# Sequence changes in a nanobody directed at a Flavobacteriales thioesterase

The target is a thioesterase from Flavobacteriales, and the binder is a nanobody whose residues are numbered sequentially along the chain.

Target sequence: MYPYLRLVRVLIKKKFQPKLDFYSRDSDTIPLMVLPQDIDPFFELNNGRYVTLLDLGRYGYGTRVDINGFLKKNKWSLTITGTYNEYRHRLRLFQRFELKTNIIGYDTNWFYFFQKIERNGKTHMASVVKYAFTSKNGIVKPEEVVKAMGEPYDPNQLPKWVTEIGQHQVFKK

Starting binder, the first current lead: QVQLQESGGGLVQAGGSLRLSCAVSGITVNSADMYWYRQAPGKQRELVAIITKYDLIFYADSAKGRFTISRDNTKNTVYLQMDNLKPEDTAVYYCNADRRDSEYWGQGTQVTVSS

Folding the sequences together gives this model.
């Protein structure tokens, strides 16, 4: 079941926190807990559930940068086009953790988030999320999006390992 | 001034192990995405392993299961542990640091694997 109650709580809390800058690489942090509905038959946080909980981080980040107004003004949406996930350490029922979210940057075609699930300074799961802005006419290129933000377009600041991941992630379907 | 100095290369028999070190000065090693590349004679330089500033780790297919990249922030050093070495691993190994708007290379260390 999608975590709607936790989503509502995140949206409300993030609405009243100081805004993040669109072009800032500052991290947003959401404290969460493993709940009974999150565990698998081995009483650990399910791998697919990690991915579902990452949505909360992206919605929280979007609220802090006030992305909804920008999307409405331009008649755009956000669409995830791919993810790379690395699972390192299991989380168990009722363990508390932090979900951290920040933008990495963009290339000529895509935007990228980095997300991390962390407990007591230890990374339990990390994710790189590839996404696009979309309109009713299809994908909106990052150059158009960045111009609409009033920012200089500079796709060369994306770390080269992101490109390396993209080349290898092509086999994941 | 940023400097990367590789060490730990040498001659080893097939099936053996080596640990390469990349000592970094001028920047902190956890402020950059760190890469190992290798280049055999007459071949193009190829990626071996990555450890990002986010602690994400990636390996080329040729290195998976045999090589391990790691970072020691107190020594400001990146390592490449190479196990079960093969003659095909013979190359000059290069350390690379990528920091947003700047990129730094080491001079390389020779690894030679005899059969």
């Amino acid at each position: 079941m999608y975590p709607y109650l936790r989503l509502v709580r995140v949206l409300i809390k993030k609405k009243f926190q100081p805004k993040l800058d669109f072009y800032s690489r500052d991290s947003d942090t959401i404290p969460l807990m493993v709940l009974p509905q999150d565990i698998d038959p081995f009483f650990e946080l399910n791998n697919g559930r990690y991915v579902t909980l990452l949505d909360l981080g992206r919605y929280g980040y979007g609220t802090r940068v006030d992305i909804n107004g920008f999307l409405k003004k331009n008649k755009w949406s956000l669409t995830i086009t791919g993810t790379y996930n690395e699972y390192r350490h299991r989380l168990r029922l009722f363990q508390r953790f932090e979900l951290k979210t920040n933008i990495i940057g963009y290339d000529t075609n895509w935007f990228y988030f980095f997300q991390k699930i962390e407990r007591n300074g230890k990374t339990h799961m990390a994710s790189v999320v590839k996404y696009a802005f979309t309109s009713k006419n299809g994908i909106v290129k990052p150059e158009e999006v960045v111009k609409a933000m009033g920012e200089p377009y500079d796709p060369n600041q994306l770390p080269k390992w992101v490109t390396e991941i993209g080349q290898h992630q092509v086999f994941k379907k | 001034q940023v400097q990367l100095q590789e060490s730990g290369g040498g001659l080893v028999q097939a099936g053996g192990s080596l640990r390469l070190s990349c000592a970094v000065s001028g920047i902190t090693v956890n402020s950059a995405d760190m890469y190992w590349y290798r280049q055999a004679p007459g071949k193009q330089r190829e990626l071996v392993a990555i450890i990002t500033k986010y602690d994400l780790i990636f390996y080329a297919d040729s290195a998976k299961g045999r090589f391990t990249i790691s970072r020691d922030n107190t020594k400001n050093t990146v390592y490449l542990q190479m196990d079960n070495l093969k003659p095909e691993d013979t190359a000059v190994y290069y350390c690379n640091a990528d920091r947003r708007d700047s990129e730094y290379w080491g001079q390389g260390t020779q690894v030679t694997v005899s059969s």

No measured affinity stands behind this section: structures and binding outcomes alike are computed predictions.

## 1. L56H

The binder is changed by L56H, in CDR2. Leu56 rests against the target's Phe114, Ala126 and Trp161. What follows for predicted binding is a large impairment relative to the current lead, which stays unchanged. The model gives His56 no reliable placement, so its contacts cannot be read. A likely reason is polarity: histidine is poorly suited to surroundings that are mostly hydrophobic.

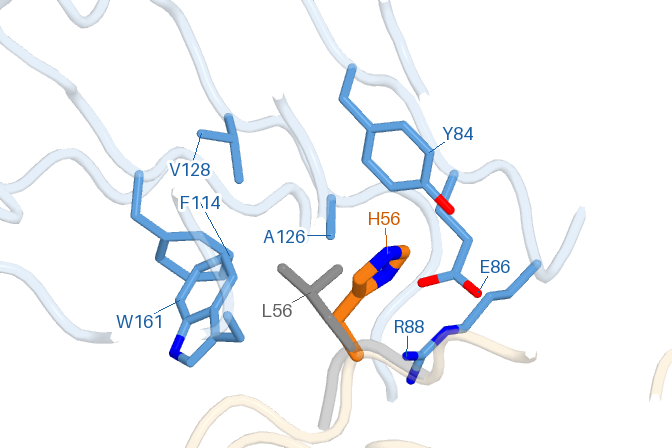
Close-up of L56H, with the variant laid onto the earlier design's pose: old side chain gray, new one orange, and target residues Tyr84, Glu86, Arg88, Phe114, Ala126, Val128 and Trp161 blue. In every panel, a dashed line is a polar contact in that particular model; some don't hold up in repeat predictions, and the text doesn't count them.

## 2. Y35S and R100W

This round pairs Y35S in CDR1 with R100W in CDR3. Tyr35 lies against the target's Lys160 and Trp161, and its side chain hydrogen-bonds to the backbone of Trp161. Arg100 hydrogen-bonds to the target's Gln157 but sits near Arg25, a like charge. Predicted binding of the target after Y35S and R100W deteriorates greatly, and neither mutation is kept. The variant's pose is too uncertain to show new contacts. Serine is too small to replace tyrosine's broad contact, which may contribute, but the two mutations cannot be separated.

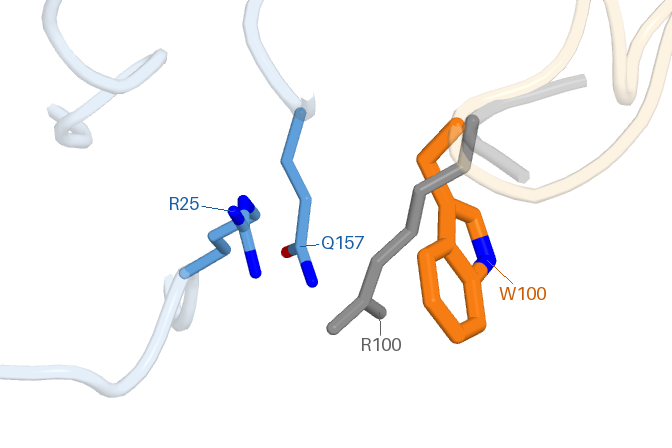
Close-up of R100W, with the variant laid onto the earlier design's pose and target residues Arg25 and Gln157 shown.

## 3. Y54L

The single mutation Y54L falls in CDR2, where Tyr54 touches the target's Phe114 and Trp161. Following Y54L, binding to the target is predicted to be enhanced, and the variant becomes the current lead. Leu54 keeps the contact with Phe114, gives up the one with Trp161, and forms a backbone hydrogen bond to Lys116. Nearby, the binder's Asp55 gains a salt bridge with Arg88 and a hydrogen bond to Thr123, while Tyr37 now meets Glu164. Phe58 loses its contact with Trp161. The smaller side chain may let this loop settle closer to the target's polar groups.

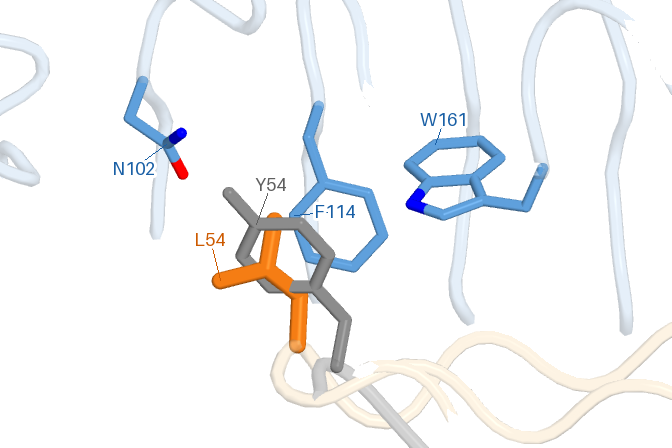
Close-up of Y54L, with target residues Asn102, Phe114 and Trp161 shown.

## 4. Y35Q and L54F

Y35Q and L54F are made together. In the current lead, Tyr35 touches Lys160 and Trp161 and hydrogen-bonds to the Trp161 backbone; Leu54 touches Phe114 and makes its backbone hydrogen bond to Lys116. The binder bearing Y35Q and L54F is predicted to stick to the target far worse than the current lead, which is retained. It docks differently: Gln35 hydrogen-bonds to the target's Lys15, and Phe54 has no lasting contact. Glutamine lacks the aromatic ring that tyrosine offers Trp161, a plausible factor, though L54F may matter as much.

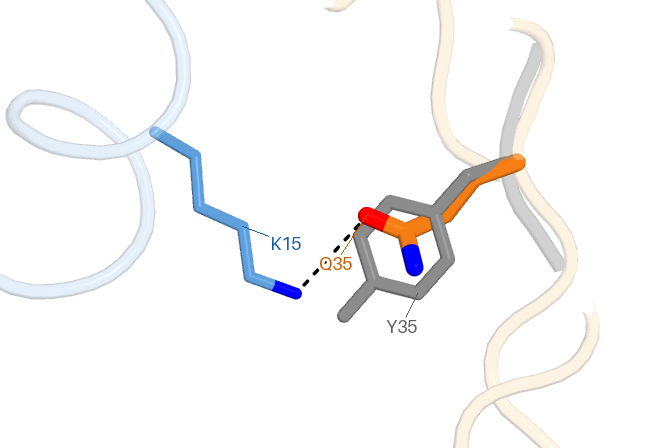
Close-up of Y35Q, with the old binder laid onto the new pose and target residue Lys15 shown.

## 5. F58S

The binder is changed by F58S, in CDR2. Phe58 lies among the target's Tyr84, Ile165, His168 and Val170. What follows for binding, as predicted, is severe impairment, and Phe58 stays in the current lead. No trustworthy pose emerges for Ser58. Since this is the only mutation, the loss points to the side chain itself: serine is small and polar, and probably leaves the hydrophobic contacts unfilled.

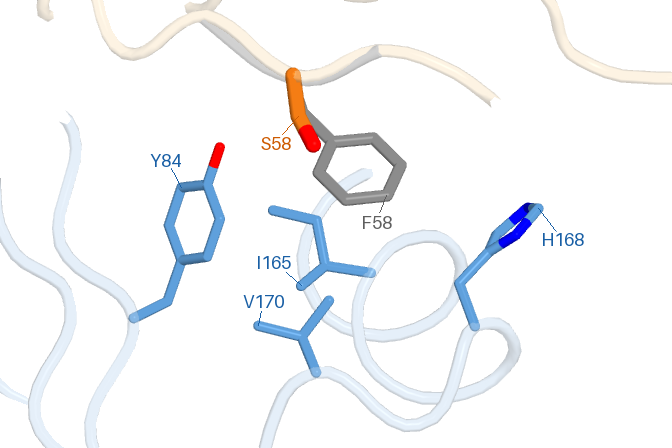
Close-up of F58S, with the variant laid onto the earlier design's pose and target residues Tyr84, Ile165, His168 and Val170 shown.

## 6. Y35S and D55R

Y35S returns, now with D55R in CDR2. Tyr35 has the same contacts with Lys160 and Trp161 as before. Asp55 forms a salt bridge with the target's Arg88, a backbone hydrogen bond to the same residue, and a hydrogen bond to Thr123. Predicted binding of the target after Y35S and D55R deteriorates plainly, and the current lead stands. The binder shifts to another pose in which neither new residue holds a stable contact. Placing arginine opposite Arg88 would replace attraction with repulsion, a likely contributor alongside the loss of Tyr35.

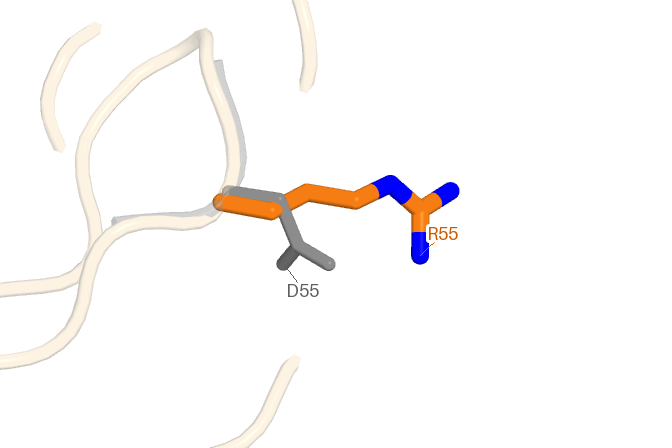
Close-up of D55R, with the old binder laid onto the new pose and no target residue close enough to be drawn.

## 7. T52V and L56A

Both mutations lie in CDR2. Thr52 touches Trp161, while Leu56 in the current lead reaches Tyr84, Phe114, Ala126, Val128 and Trp161. Following T52V and L56A, binding to the target is predicted to be greatly reduced, so neither is carried forward. Val52 still touches Trp161, but Ala56 reaches only Phe114. The binder's Ile57 also loses backbone hydrogen bonds to Tyr84 and Glu86, and Phe58 exchanges His168 for Trp161. The shortened side chain at 56 probably leaves a gap, though the pairing prevents a firm assignment.

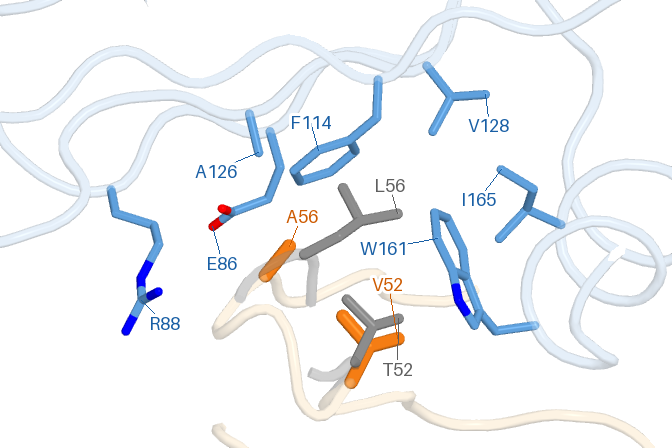
Close-up of T52V and L56A, with target residues Glu86, Arg88, Phe114, Ala126, Val128, Trp161 and Ile165 shown.

## 8. Y35F and L56W

Y35F removes only the hydroxyl of Tyr35, which hydrogen-bonds to the Trp161 backbone; L56W enlarges the side chain lying against Tyr84, Phe114, Ala126, Val128 and Trp161. The binder bearing Y35F and L56W is predicted to stick to the target far worse than the current lead, which remains in place. Phe35 still touches Lys160 and Trp161, without the hydrogen bond. Trp56 gains Glu86 but loses Val128. The binder's Asp33 loses its hydrogen bond to Trp161, and Asp55 loses its salt bridge with Arg88 and its hydrogen bond to Thr123. Tryptophan's bulk may disturb these neighbors, but Y35F is not excluded as a cause.

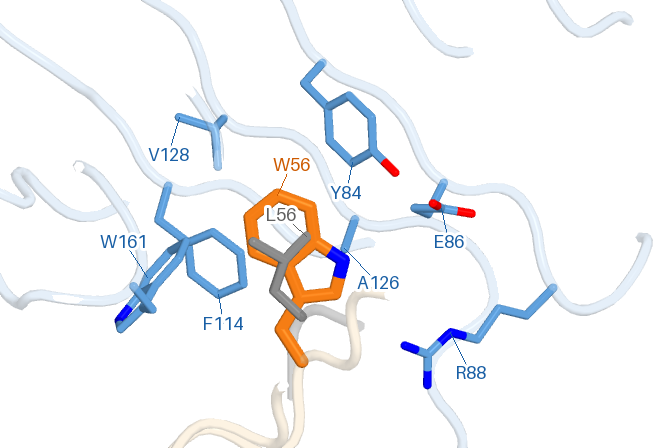
Close-up of L56W, with target residues Tyr84, Glu86, Arg88, Phe114, Ala126, Val128 and Trp161 shown.

## 9. T52Y and L54Y

The binder is changed by T52Y and L54Y, two CDR2 mutations. Thr52 touches Trp161; Leu54 touches Phe114 and hydrogen-bonds through its backbone to Lys116. What follows for predicted binding is a large impairment, and the current lead keeps both residues. The modelled pose is too unsure to reveal new contacts. L54Y undoes the mutation of round 3, and two added aromatic side chains may simply be too bulky here.

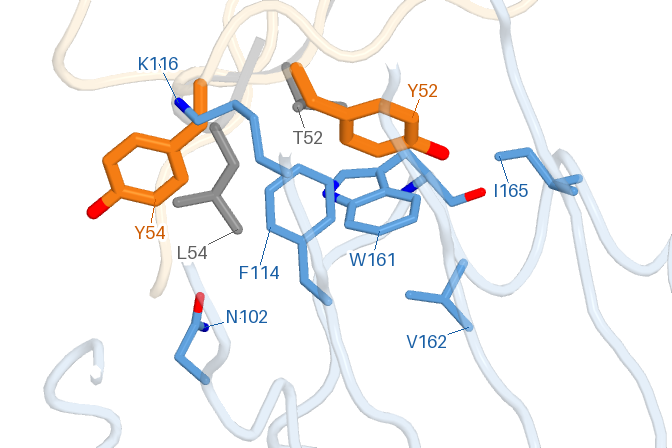
Close-up of T52Y and L54Y, with the variant laid onto the earlier design's pose and target residues Asn102, Phe114, Lys116, Trp161, Val162 and Ile165 shown.

## 10. D33I and F58M

D33I alters CDR1, where Asp33 touches and hydrogen-bonds to Trp161. F58M alters CDR2, where Phe58 meets Tyr84, Ile165, His168 and Val170. Predicted binding of the target after D33I and F58M deteriorates greatly, and both are dropped. The variant has no dependable pose. Isoleucine cannot replace the hydrogen bond of Asp33, which may weigh here, but the share owed to F58M is unknown.

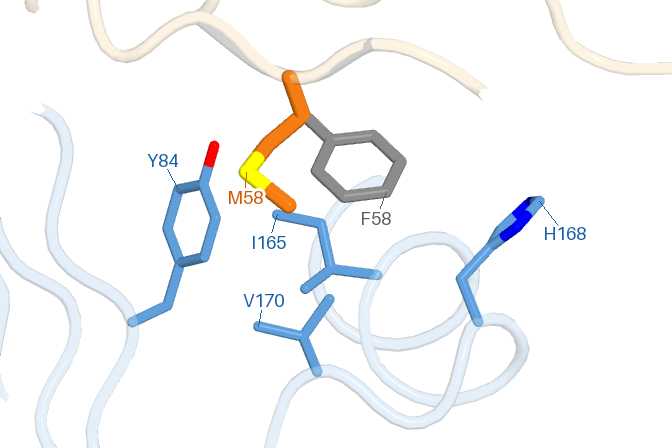
Close-up of F58M, with the variant laid onto the earlier design's pose and target residues Tyr84, Ile165, His168 and Val170 shown.

## 11. N30S and L56F

N30S changes a CDR1 residue with no stable target contact. L56F changes the CDR2 residue lying against Tyr84, Phe114, Ala126, Val128 and Trp161. Following N30S and L56F, binding to the target is predicted to be greatly enhanced, and both mutations enter the current lead. Ser30 also stays clear of the target. Phe56 keeps all of Leu56's contacts except Ala126 and adds Ile165. Asp33 loses its hydrogen bond to Trp161, and Ile57 loses its contact with Glu86 and its backbone hydrogen bond to Tyr84. The aromatic ring probably fills this hydrophobic site better, although N30S is not tested alone.

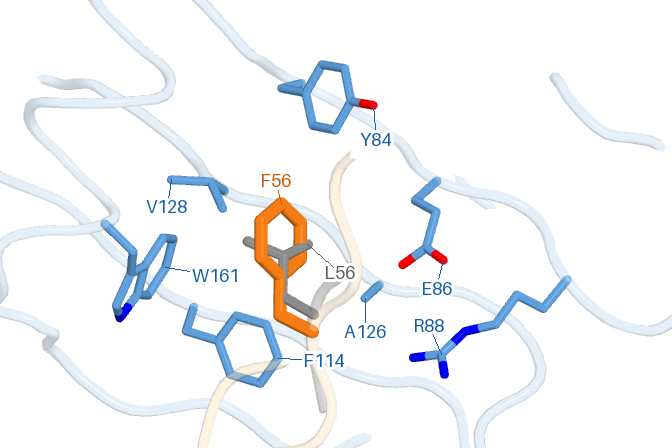
Close-up of L56F, with target residues Tyr84, Glu86, Arg88, Phe114, Ala126, Val128 and Trp161 shown.

## 12. D55H and I57S

D55H and I57S flank Phe56 in CDR2. Asp55 holds Arg88 by a salt bridge and a backbone hydrogen bond, and hydrogen-bonds to Thr123; Ile57 touches Arg88 and forms a backbone hydrogen bond to Glu86. The binder bearing D55H and I57S is predicted to stick to the target far worse than the current lead, which is unchanged. Only the backbone hydrogen bonds survive at the two positions. Phe56 gains Ala126, but Leu54 loses its backbone hydrogen bond to Lys116 and Phe58 loses Val170. Loss of the negative charge facing Arg88 is a likely factor, not separable from I57S.

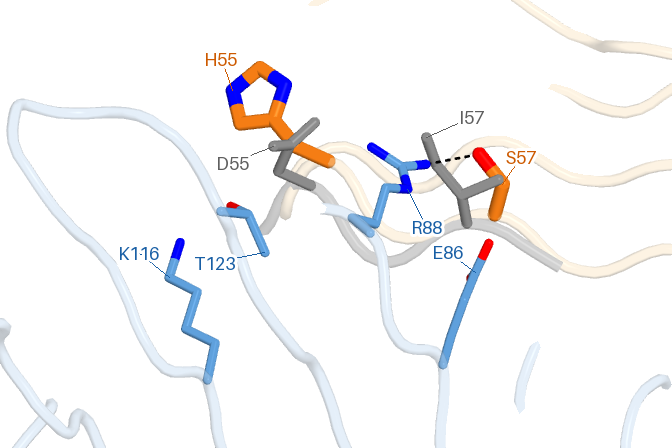
Close-up of D55H and I57S, with target residues Glu86, Arg88, Lys116 and Thr123 shown.

## 13. D33L and L54I

The binder is changed by D33L in CDR1 and L54I in CDR2. Asp33 now only touches Trp161, while Leu54 touches Phe114 and forms the backbone hydrogen bond to Lys116. What follows for binding is, by prediction, severe impairment, and the current lead keeps Asp33 and Leu54. With no reliable pose for the variant, the contacts do not explain the size of the loss or which mutation causes it.

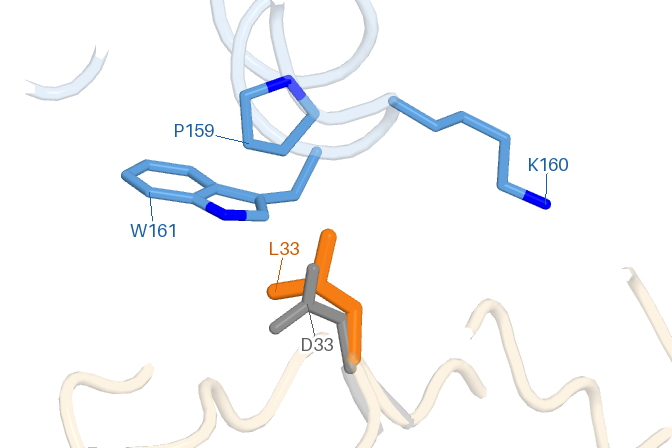
Close-up of D33L, with the variant laid onto the earlier design's pose and target residues Pro159, Lys160 and Trp161 shown.

## 14. F56Y

F56Y adds a single hydroxyl to Phe56, which lies among Tyr84, Phe114, Val128, Trp161 and Ile165. Predicted binding of the target after F56Y deteriorates greatly, and Phe56 is retained. Tyr56 still meets Phe114, Trp161 and Ile165 and gains Ala126, but loses Tyr84 and Val128; Phe58 loses Tyr84 too. The added polar group probably sits uneasily in this hydrophobic site.

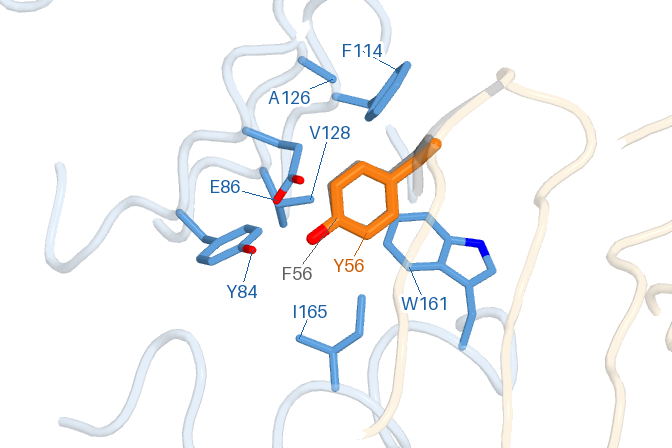
Close-up of F56Y, with target residues Tyr84, Glu86, Phe114, Ala126, Val128, Trp161 and Ile165 shown.

## 15. D55G and I57T

D55G and I57T revisit the residues beside Phe56. Asp55 has its salt bridge and backbone hydrogen bond to Arg88 and its hydrogen bond to Thr123; Ile57 has its contact with Arg88 and backbone hydrogen bond to Glu86. Following D55G and I57T, binding to the target is predicted to be greatly reduced, and neither is kept. Gly55 retains only the backbone hydrogen bond. Thr57 adds a side-chain hydrogen bond to Glu86 but no longer touches Arg88. Leu54 again loses its bond to Lys116, Phe56 trades Ile165 for Ala126, and Phe58 trades His168 for Trp161. Glycine has no side chain to answer Arg88's charge, which probably contributes.

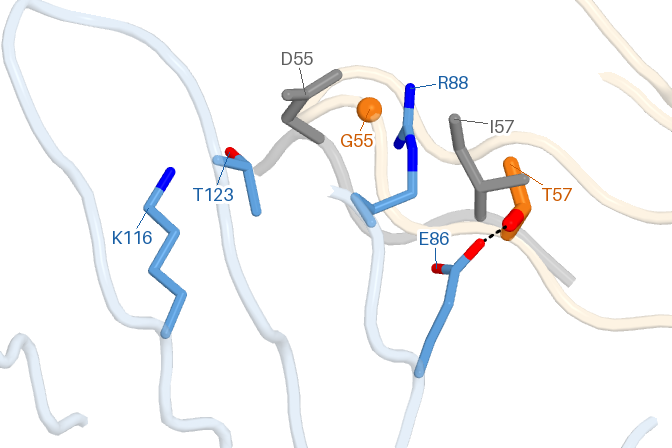
Close-up of D55G and I57T, with target residues Glu86, Arg88, Lys116 and Thr123 shown.

## 16. E103Q

E103Q removes the negative charge of Glu103, a CDR3 residue in a salt bridge with the target's Lys160. The binder bearing E103Q is predicted to stick to the target about as well as the current lead, so Glu103 stays. Gln103 hydrogen-bonds to Lys160 and rests against it. These contacts probably compensate for the lost salt bridge.

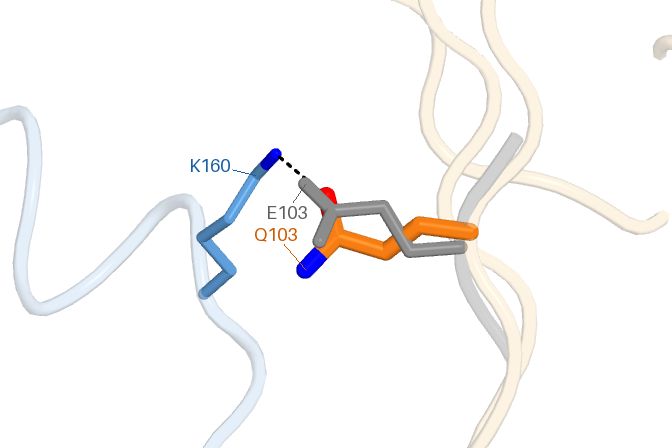
Close-up of E103Q, with target residue Lys160 shown.

## 17. The best design

The best design is the lead from round 11, which carries N30S, Y54L and L56F and is predicted to bind far better than the starting binder.

Best binder sequence: QVQLQESGGGLVQAGGSLRLSCAVSGITVSSADMYWYRQAPGKQRELVAIITKLDFIFYADSAKGRFTISRDNTKNTVYLQMDNLKPEDTAVYYCNADRRDSEYWGQGTQVTVSS

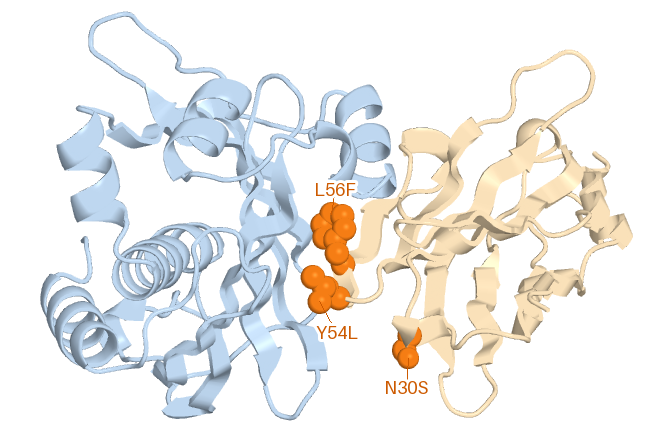
The whole final complex, with the target pale blue, the binder pale orange, and the side chains that differ from the start shown as orange spheres.

## 18. What this target wants from a binder

The predictions favor a hydrophobic CDR2 surface set against the target's Tyr84, Phe114, Val128, Trp161 and Ile165. Position 56 is the most closely examined. Phenylalanine is preferred there: tyrosine, differing by one hydroxyl, fares far worse, and histidine fails in place of leucine. Alanine and tryptophan also lose, each with a second mutation. Position 58 needs a large hydrophobic side chain; serine alone is enough to spoil the prediction, and methionine fails in company with D33I.

At position 54, leucine is favored over tyrosine. Phenylalanine and isoleucine appear only in losing pairs, so their own effects remain open. Aspartate at 55 suits Arg88 and Thr123, and arginine, histidine and glycine all accompany losses, though never alone. The same caution covers Tyr35, Asp33, Thr52 and Ile57: keeping them is the safer choice, but no replacement is tested singly.

In CDR3, a polar partner for Lys160 appears sufficient at position 103, since glutamine and glutamate are predicted to perform alike. The changes to avoid are polar groups at 56, a small polar residue at 58 and, more tentatively, loss of the negative charge at 55.